Q: A tryptophan in a loop, between an asparagine and a proline, is the most distinctive residue of this site on a ubiquitin-like protein from Clupeocephala, a large group of fishes. The binder is an antibody Fv, with a heavy chain (HC) and a light chain (LC). How does the starting design meet it?
The target sequence: MTSQRDLDTVNLRLILVSGKTQDFTFSPNDSATDIARHVFENWPAGWEEESVSSPSILRLIFQGRFLHGNVTLGALKLPPGRTTVMHLVARETLPEPNSHGQRNREKTTESSCCLLL
The starting design: VH: EVQLLESGPGLVKPSQTLSLTCTVSGGSVSDGTYIWSWIRQHPGKGLEWIGYIYASGSTNYNPSLKSRVAMSVDTSKNQFSLTLSSVTAADTAVYYCARGGRVYRLFGIWGQGTLVTVSS VL: DIQMTQSPSSLSASVGDRVTIACRASQSVKSRLNWYQQKPGKAPKLLIYAADTLRSGVPSRFSGSGSGTDFTLTISSVRPEDFATYFCQQEYSSVITFGQGTKVDIK

Here is the predicted structure of the unmutated complex.
Amino acid sequence: MTSQRDLDTVNLRLILVSGKTQDFTFSPNDSATDIARHVFENWPAGWEEESVSSPSILRLIFQGRFLHGNVTLGALKLPPGRTTVMHLVARETLPEPNSHGQRNREKTTESSCCLLL
Amino acid sequence: EVQLLESGPGLVKPSQTLSLTCTVSGGSVSDGTYIWSWIRQHPGKGLEWIGYIYASGSTNYNPSLKSRVAMSVDTSKNQFSLTLSSVTAADTAVYYCARGGRVYRLFGIWGQGTLVTVSS
Amino acid sequence: DIQMTQSPSSLSASVGDRVTIACRASQSVKSRLNWYQQKPGKAPKLLIYAADTLRSGVPSRFSGSGSGTDFTLTISSVRPEDFATYFCQQEYSSVITFGQGTKVDIK
Repeated sequence: MTSQRDLDTVNLRLILVSGKTQDFTFSPNDSATDIARHVFENWPAGWEEESVSSPSILRLIFQGRFLHGNVTLGALKLPPGRTTVMHLVARETLPEPNSHGQRNREKTTESSCCLLL
Repeated sequence: EVQLLESGPGLVKPSQTLSLTCTVSGGSVSDGTYIWSWIRQHPGKGLEWIGYIYASGSTNYNPSLKSRVAMSVDTSKNQFSLTLSSVTAADTAVYYCARGGRVYRLFGIWGQGTLVTVSS
Repeated sequence: DIQMTQSPSSLSASVGDRVTIACRASQSVKSRLNWYQQKPGKAPKLLIYAADTLRSGVPSRFSGSGSGTDFTLTISSVRPEDFATYFCQQEYSSVITFGQGTKVDIK
């Protein structure tokens, strides 16, 4: 049933922490960074309260894991012709990287101030 | 692929009303994600934003032109339009239509531009 | 209105030169500053948005920096196809304004 055109496109449904959703179409060659930029460029009507200052703080979550910025959709081997659900979250910086497994260095909290937009 | 194309008279006499239409293809003027804008460029000079219109028909105009400008959307023809009244030679310019984001006004898609000359 | 002032108004560069264009806003626009390239007879083309984000398909020799009132567009190694006029544009205010432009001539 899947045409060659379907293999050349990837449909994502992005879900915000607020529960708002929007469908987007991408190429298998689009990385997580490319996706964040595209969404910023085409920020949906109704997402004004979730607006961010830069696409660089947007992160994708797929199957419970953050996608590294250079991971392409093609590398995920998604089912062709189906919409894949991912979460889009706002992070000013990555979570504090040494909250796990290290000596408890006193670290100030860095806010992900746009996380719940 | 979304494309924009300006149309209208290239020559307008002083004191008349300049009227331009932008035809949208590959997309819809009813898409609430976007704003539909007119931007002009005087000969050998920079870009001047004229205004933008939402799918709803709500407008936002450059204050320096607001008294002479009107914009409209025609969803049945998938077009948006500009009128500029009481034109003078100072209104001679290349007029562009452009699509911007509603929230982030990034003008990522432009028409090719149309020269409007105001001359007797 | 937020006034956008570019410098220089024009410059000449040889292929391979580093080119830097400044844009100053009369008040803070935070990071809502965009850059456009315009070649003669053509519509402007969006290059950079949010001060430092390259639009997809824009060569990596282009970069943007700055926040608040002072912004810079840099071409790290100019190519013949970079001959154009460059404009900054703020969209922080509901009243959109552009810089006056910087013409880059390639020898």

A: Structures and outcomes alike are computed, not measured: each effect on binding is inferred from how a structure prediction model rates the interface. Numbering runs sequentially along each chain, and residues without an HC or LC label belong to the target. HC V103 and HC Y104, in CDR-H3, pack on the tryptophan, W43. Nearby, HC R102 forms a salt bridge with E48, HC L106 packs on F40 and E41, and HC Y34 in CDR-H1 hydrogen-bonds to N42. On the light chain, framework Y49 covers F40, E41 and P55, while A50 and T53 in CDR-L2 touch F40, and R37 and P55.

Q: The first step is HC R102K + HC Y104R + LC Y49T. What happens?

A: It is predicted to impair binding severely, so the starting design stays the best design so far. HC Y104 had packed on F40, W43 and S51 and hydrogen-bonded to the backbone of V52. The model finds no reliable placement for the variant, so its new contacts can't be read. One likely factor is the loss of two aromatic rings, though the three replacements can't be separated.

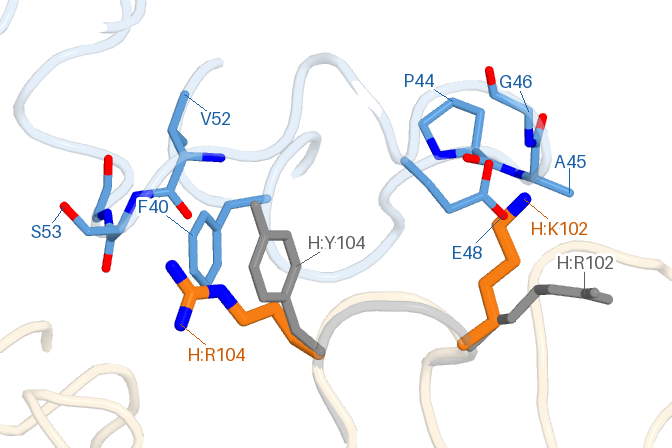
HC Y104R and HC R102K laid onto the earlier pose, old side chains gray, new ones orange, and target residues including F40, A45, E48 and V52 blue. Each close-up shows one of several predicted models, with close polar atoms joined by dashes; the text counts only contacts that most of the models share.

Q: And HC Y34N + HC Y104W?

A: Predicted binding drops sharply, and the starting design is kept. Both tyrosines had made hydrogen bonds, HC Y34 to N42 and HC Y104 to the backbone of V52. The variant's placement is too uncertain to show what replaces them. Tryptophan's extra bulk at HC 104 may be hard to fit, but HC Y34N could equally be responsible.

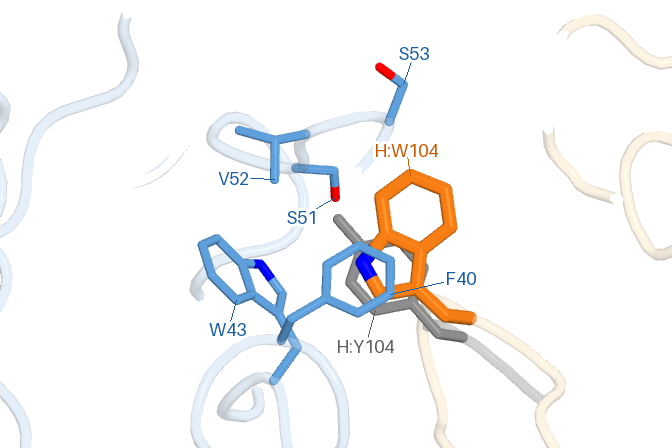
HC Y104W with target residues F40, W43, S51, V52 and S53.

Q: What does HC G32Y + LC S56Y do?

A: The modelled interaction gets far weaker, and the step is dropped. HC G32 only grazes A45, and LC S56 has no lasting contact with the target. Little was there to lose, so the damage may come from adding two large side chains. The model gives no dependable pose to confirm that.

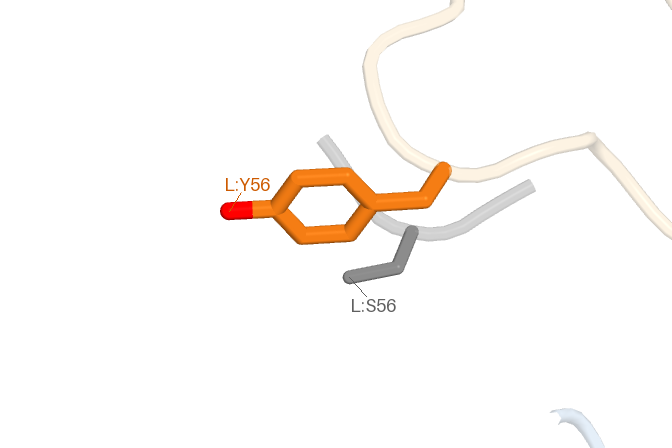
LC S56Y, with no target residue close enough to be drawn.

Q: Next comes HC G32L + HC Y104F.

A: This too is predicted to impair binding by a wide margin, leaving the best design so far unchanged. Phenylalanine keeps the ring at HC 104 but lacks the hydroxyl, so it can't keep the side-chain hydrogen bond to the backbone of V52. That loss probably matters, although HC G32L also adds bulk beside A45 and the variant's pose is unclear.

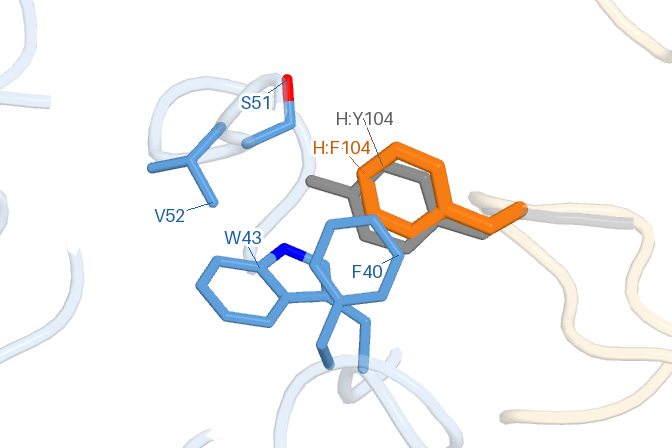
HC Y104F laid onto the earlier pose, with F40, W43, S51 and V52.

Q: How does HC R102Y + HC L106V + LC A50T fare?

A: Badly: a large predicted loss, and nothing is carried forward. HC R102 had paired with E48, HC L106 had packed on F40 and E41, and LC A50 had packed on F40. Tyrosine has no positive charge to offer E48, which may contribute. No trustworthy contacts emerge for the variant, and the blame can't be divided.

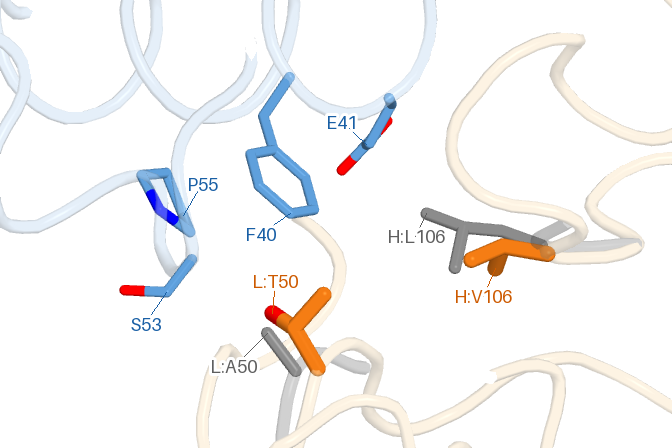
LC A50T and HC L106V laid onto the earlier pose, with F40, E41, S53 and P55.

Q: What about HC Y34H + HC Y104H?

A: This step is predicted to improve binding greatly and becomes the best design so far. HC H34 keeps the hydrogen bond to N42. HC H104 still packs on F40 and W43, and its side chain now hydrogen-bonds to the backbone of both F40 and V52, though it gives up packing on S51. A smaller, polar aromatic ring plausibly suits this spot, but the pair was tested together.

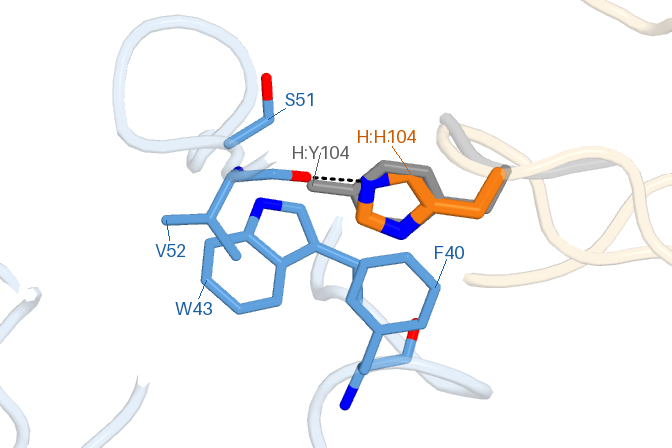
HC Y104H with F40, W43, S51 and V52.

Q: From there, HC G101A + LC Y49F?

A: The modelled interaction gets weaker, so both replacements are left out. LC F49 still packs on F40, E41 and P55 and adds R37, but loses the hydrogen bond to E41. LC R55 gains a salt bridge with E41, evidently without making up the difference. The lost hydroxyl is one possible reason; HC A101 merely grazes E41, as the glycine did.

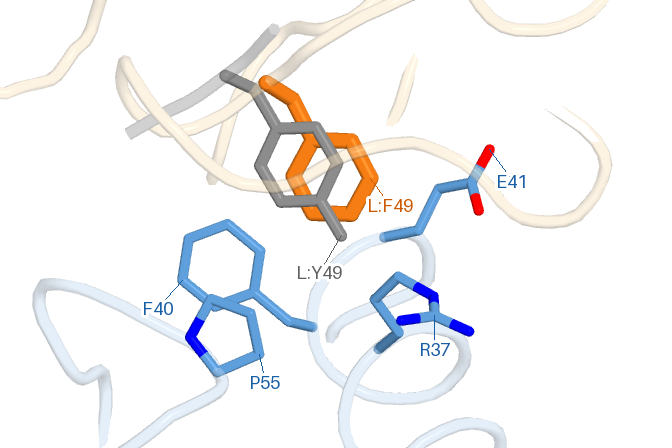
LC Y49F with R37, F40, E41 and P55.

Q: Next, HC G32F + HC V103P + LC Y49E?

A: Predicted binding falls a long way, and the step is rejected. HC V103 had packed on W43 and E48, and LC Y49 had hydrogen-bonded to E41. Glutamate at LC 49 would put a negative charge near the negative E41, a likely source of repulsion. The other two replacements may do harm as well, and the pose isn't firm enough to tell.

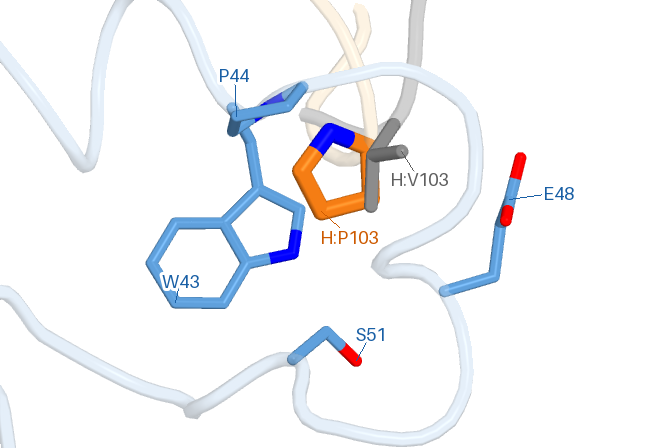
HC V103P laid onto the earlier pose, with W43, P44, E48 and S51.

Q: And HC V103I + LC Y49T?

A: Predicted binding is essentially unchanged, so the best design so far stands. HC I103 packs on W43 and E48 just as valine did. LC T49 makes only slight contact with F40, E41 and P55, and HC R102 loses its salt bridge with E48. In return, HC R99 hydrogen-bonds to N42, HC T33 packs on N42, and LC A50 packs on S54. These gains may offset the losses.

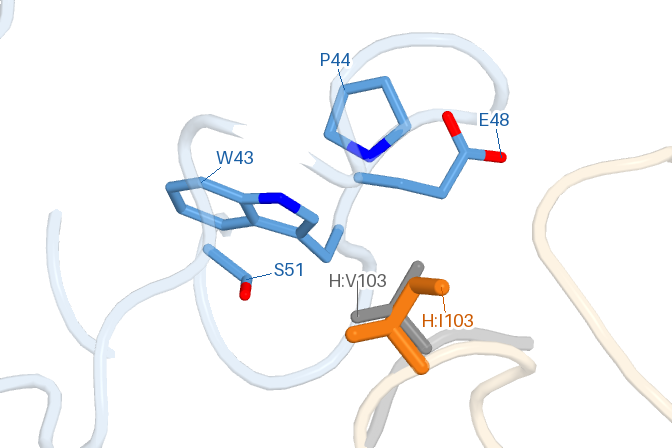
HC V103I with W43, P44, E48 and S51.

Q: What does HC L106F + LC Y49V bring?

A: A large predicted loss, with neither replacement kept. In the current best, HC L106 packs on E41 and LC Y49 packs and hydrogen-bonds there too. Valine can't supply that hydrogen bond, and phenylalanine is bulkier than leucine; either could matter. The variant's own contacts are unresolved.

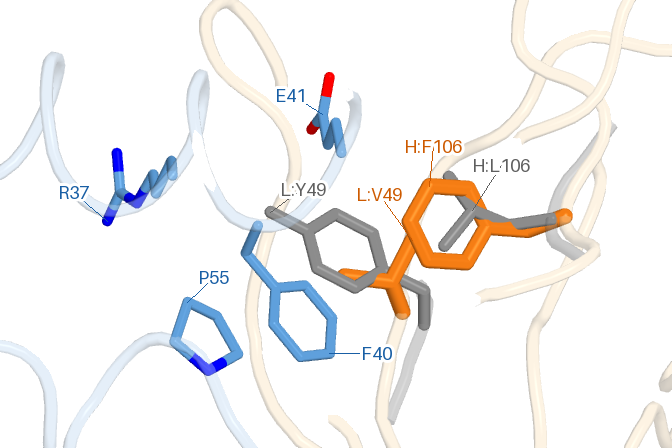
LC Y49V and HC L106F with R37, F40, E41 and P55.

Q: Now LC T53F + LC R55K?

A: The step is predicted to improve binding and is carried forward. LC T53 had packed only on P55; LC F53 packs on R37, P55 and S56. LC K55 packs on E41 and forms a salt bridge with it, where the arginine made only slight contact. Larger hydrophobic surface and opposite charges offer a sensible explanation, without showing which replacement counts for more.

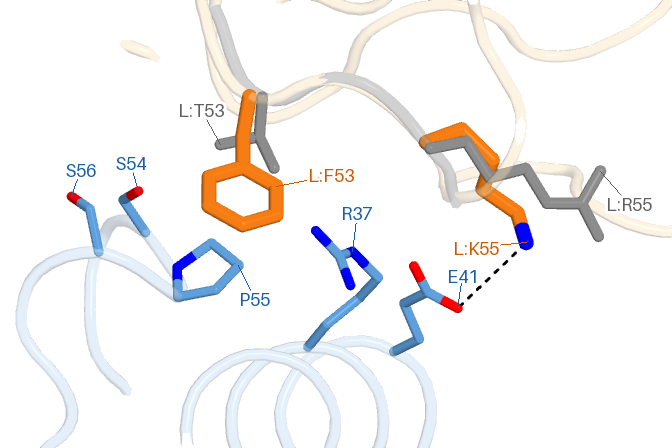
LC T53F and LC R55K with R37, E41, S54, P55 and S56.

Q: How about HC H34S + LC D52T?

A: The modelled interaction becomes much weaker, and the best design so far is kept. HC S34 loses the hydrogen bond to N42 and has no lasting target contact. HC H104 also loses its hydrogen bonds to the backbone of F40 and V52. LC 52 touches nothing on the target before or after, so serine's small size at HC 34 is the likelier problem, though not a proven one.

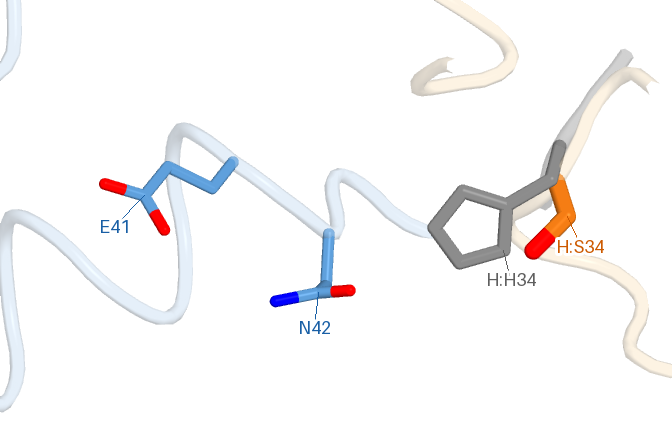
HC H34S with E41 and N42.

Q: Then LC Y49L + LC D52P + LC F53M?

A: Binding is predicted to suffer heavily, and all three are discarded. LC L49 packs only on F40, losing E41 and P55 along with the hydrogen bond to E41. LC M53 keeps phenylalanine's contacts with R37, P55 and S56. HC H104 again loses its backbone hydrogen bonds. Leucine's lack of polarity may explain part of this, but the replacements aren't separated.

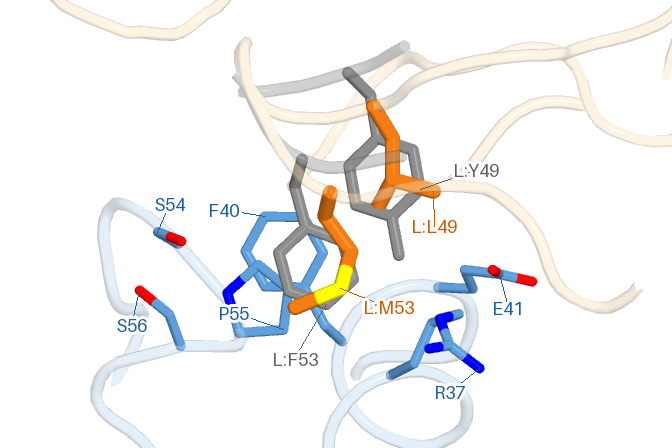
LC Y49L and LC F53M with target residues including R37, F40, E41 and P55.

Q: What follows from HC T33S + LC Y49T?

A: No real change is predicted, and the best design so far remains. HC T33 had packed on P44; HC S33 instead hydrogen-bonds to the backbone of A45. LC T49 makes only slight contact with F40 and P55, but the backbone of LC L54 gains a hydrogen bond to R37. New polar contacts may balance what the tyrosine gave.

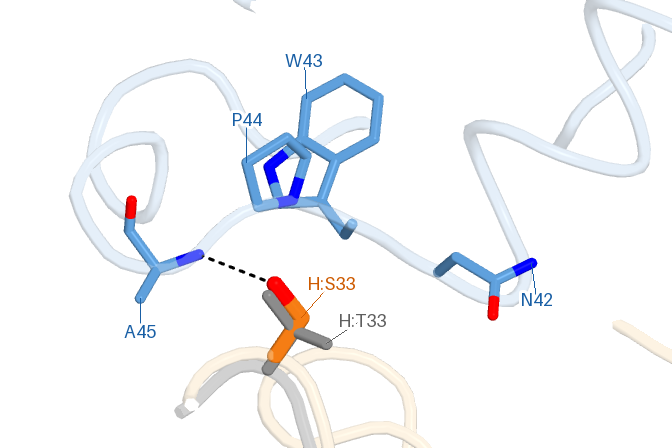
HC T33S with N42, W43, P44 and A45.

Q: And HC R99G + HC H104L + LC F53L?

A: A severe predicted loss, so nothing changes in the best design. Leucine at HC 104 can't make the side-chain hydrogen bonds that histidine makes to the backbone of F40 and V52, which is a probable cause. LC F53 had packed on R37, P55 and S56, and its ring is lost too. The model offers no secure pose for the variant.

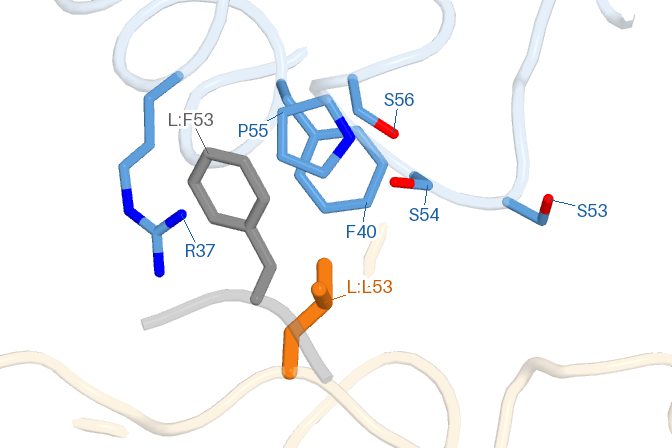
LC F53L with target residues including R37, F40, P55 and S56.

Q: Does HC G32Y + HC T33I change the picture?

A: It is predicted to impair binding, and isn't adopted. There are new contacts: HC Y32 packs on A45, and HC I33 packs on N42 rather than P44. Yet HC R102 loses its salt bridge with E48. That lost charge pairing may outweigh the added packing.

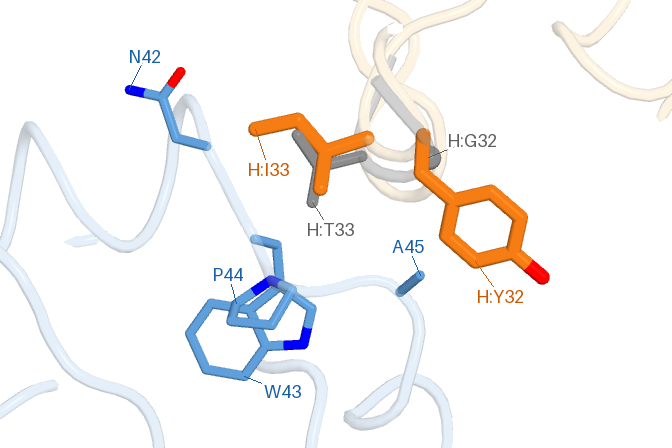
HC T33I and HC G32Y with N42, W43, P44 and A45.

Q: And HC G32S + HC H34Y + LC S56Q?

A: The modelled interaction gets stronger, and this becomes the best design so far. HC Y34 keeps the hydrogen bond to N42 and also packs on it, as does HC T33, which leaves P44. HC S32 still only grazes A45, and LC Q56 packs on R37 as serine did. Tyrosine's larger ring may help at HC 34, but the three replacements arrive together.

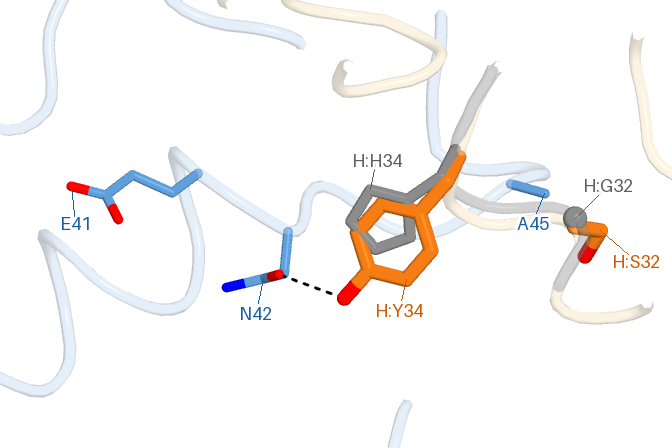
HC H34Y and HC G32S with E41, N42 and A45.

Q: With every step told, which design is best overall?

A: The last one. It differs from the start by HC G32S, HC Y104H, LC T53F, LC R55K and LC S56Q, with HC 34 back to tyrosine, and its binding is predicted to be far better than the starting design's.
The best design overall: VH: EVQLLESGPGLVKPSQTLSLTCTVSGGSVSDSTYIWSWIRQHPGKGLEWIGYIYASGSTNYNPSLKSRVAMSVDTSKNQFSLTLSSVTAADTAVYYCARGGRVHRLFGIWGQGTLVTVSS VL: DIQMTQSPSSLSASVGDRVTIACRASQSVKSRLNWYQQKPGKAPKLLIYAADFLKQGVPSRFSGSGSGTDFTLTISSVRPEDFATYFCQQEYSSVITFGQGTKVDIK

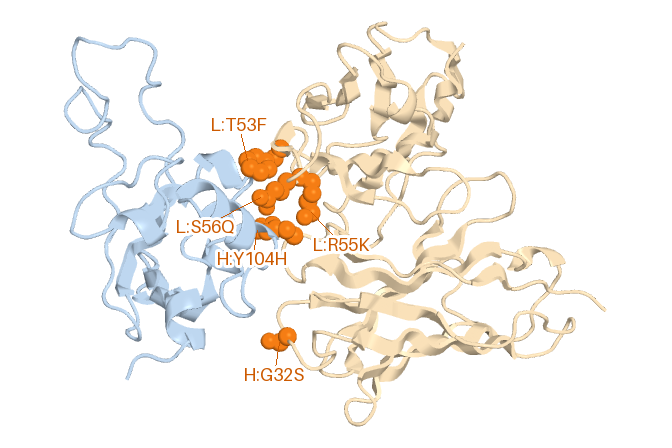
The whole complex, target pale blue and binder pale orange, with side chains that differ from the start as orange spheres.

Q: What does this target want from a binder?

A: The predictions favor a compact, polar aromatic at HC 104, beside F40 and W43. Histidine does best there, tyrosine is workable, and arginine, tryptophan, phenylalanine and leucine all sit in variants that lose badly. HC 34 should reach N42: tyrosine and histidine both do, while the asparagine and serine variants fall far behind. HC 32 seems to want a small residue, since every variant with a bulky one there loses.

On the light chain, phenylalanine at 53 suits R37, P55 and S56, and lysine at 55 suits the negative E41. These two were gained together, and the leucine and methionine variants at 53 fail only in company.

Some positions are less clear. HC R102 pairs with E48, yet one variant without that salt bridge holds level. HC 103 accepts valine or isoleucine against W43, while proline appears in a failed variant. HC L106 is best kept, though its replacements were never tested alone. LC Y49 makes many contacts, yet threonine there twice costs nothing overall; glutamate, valine, leucine and phenylalanine all appear in weaker variants. What to avoid, then, is bulk at HC 32, a side chain at HC 104 that can't hydrogen-bond to the target's backbone, and negative charge facing E41.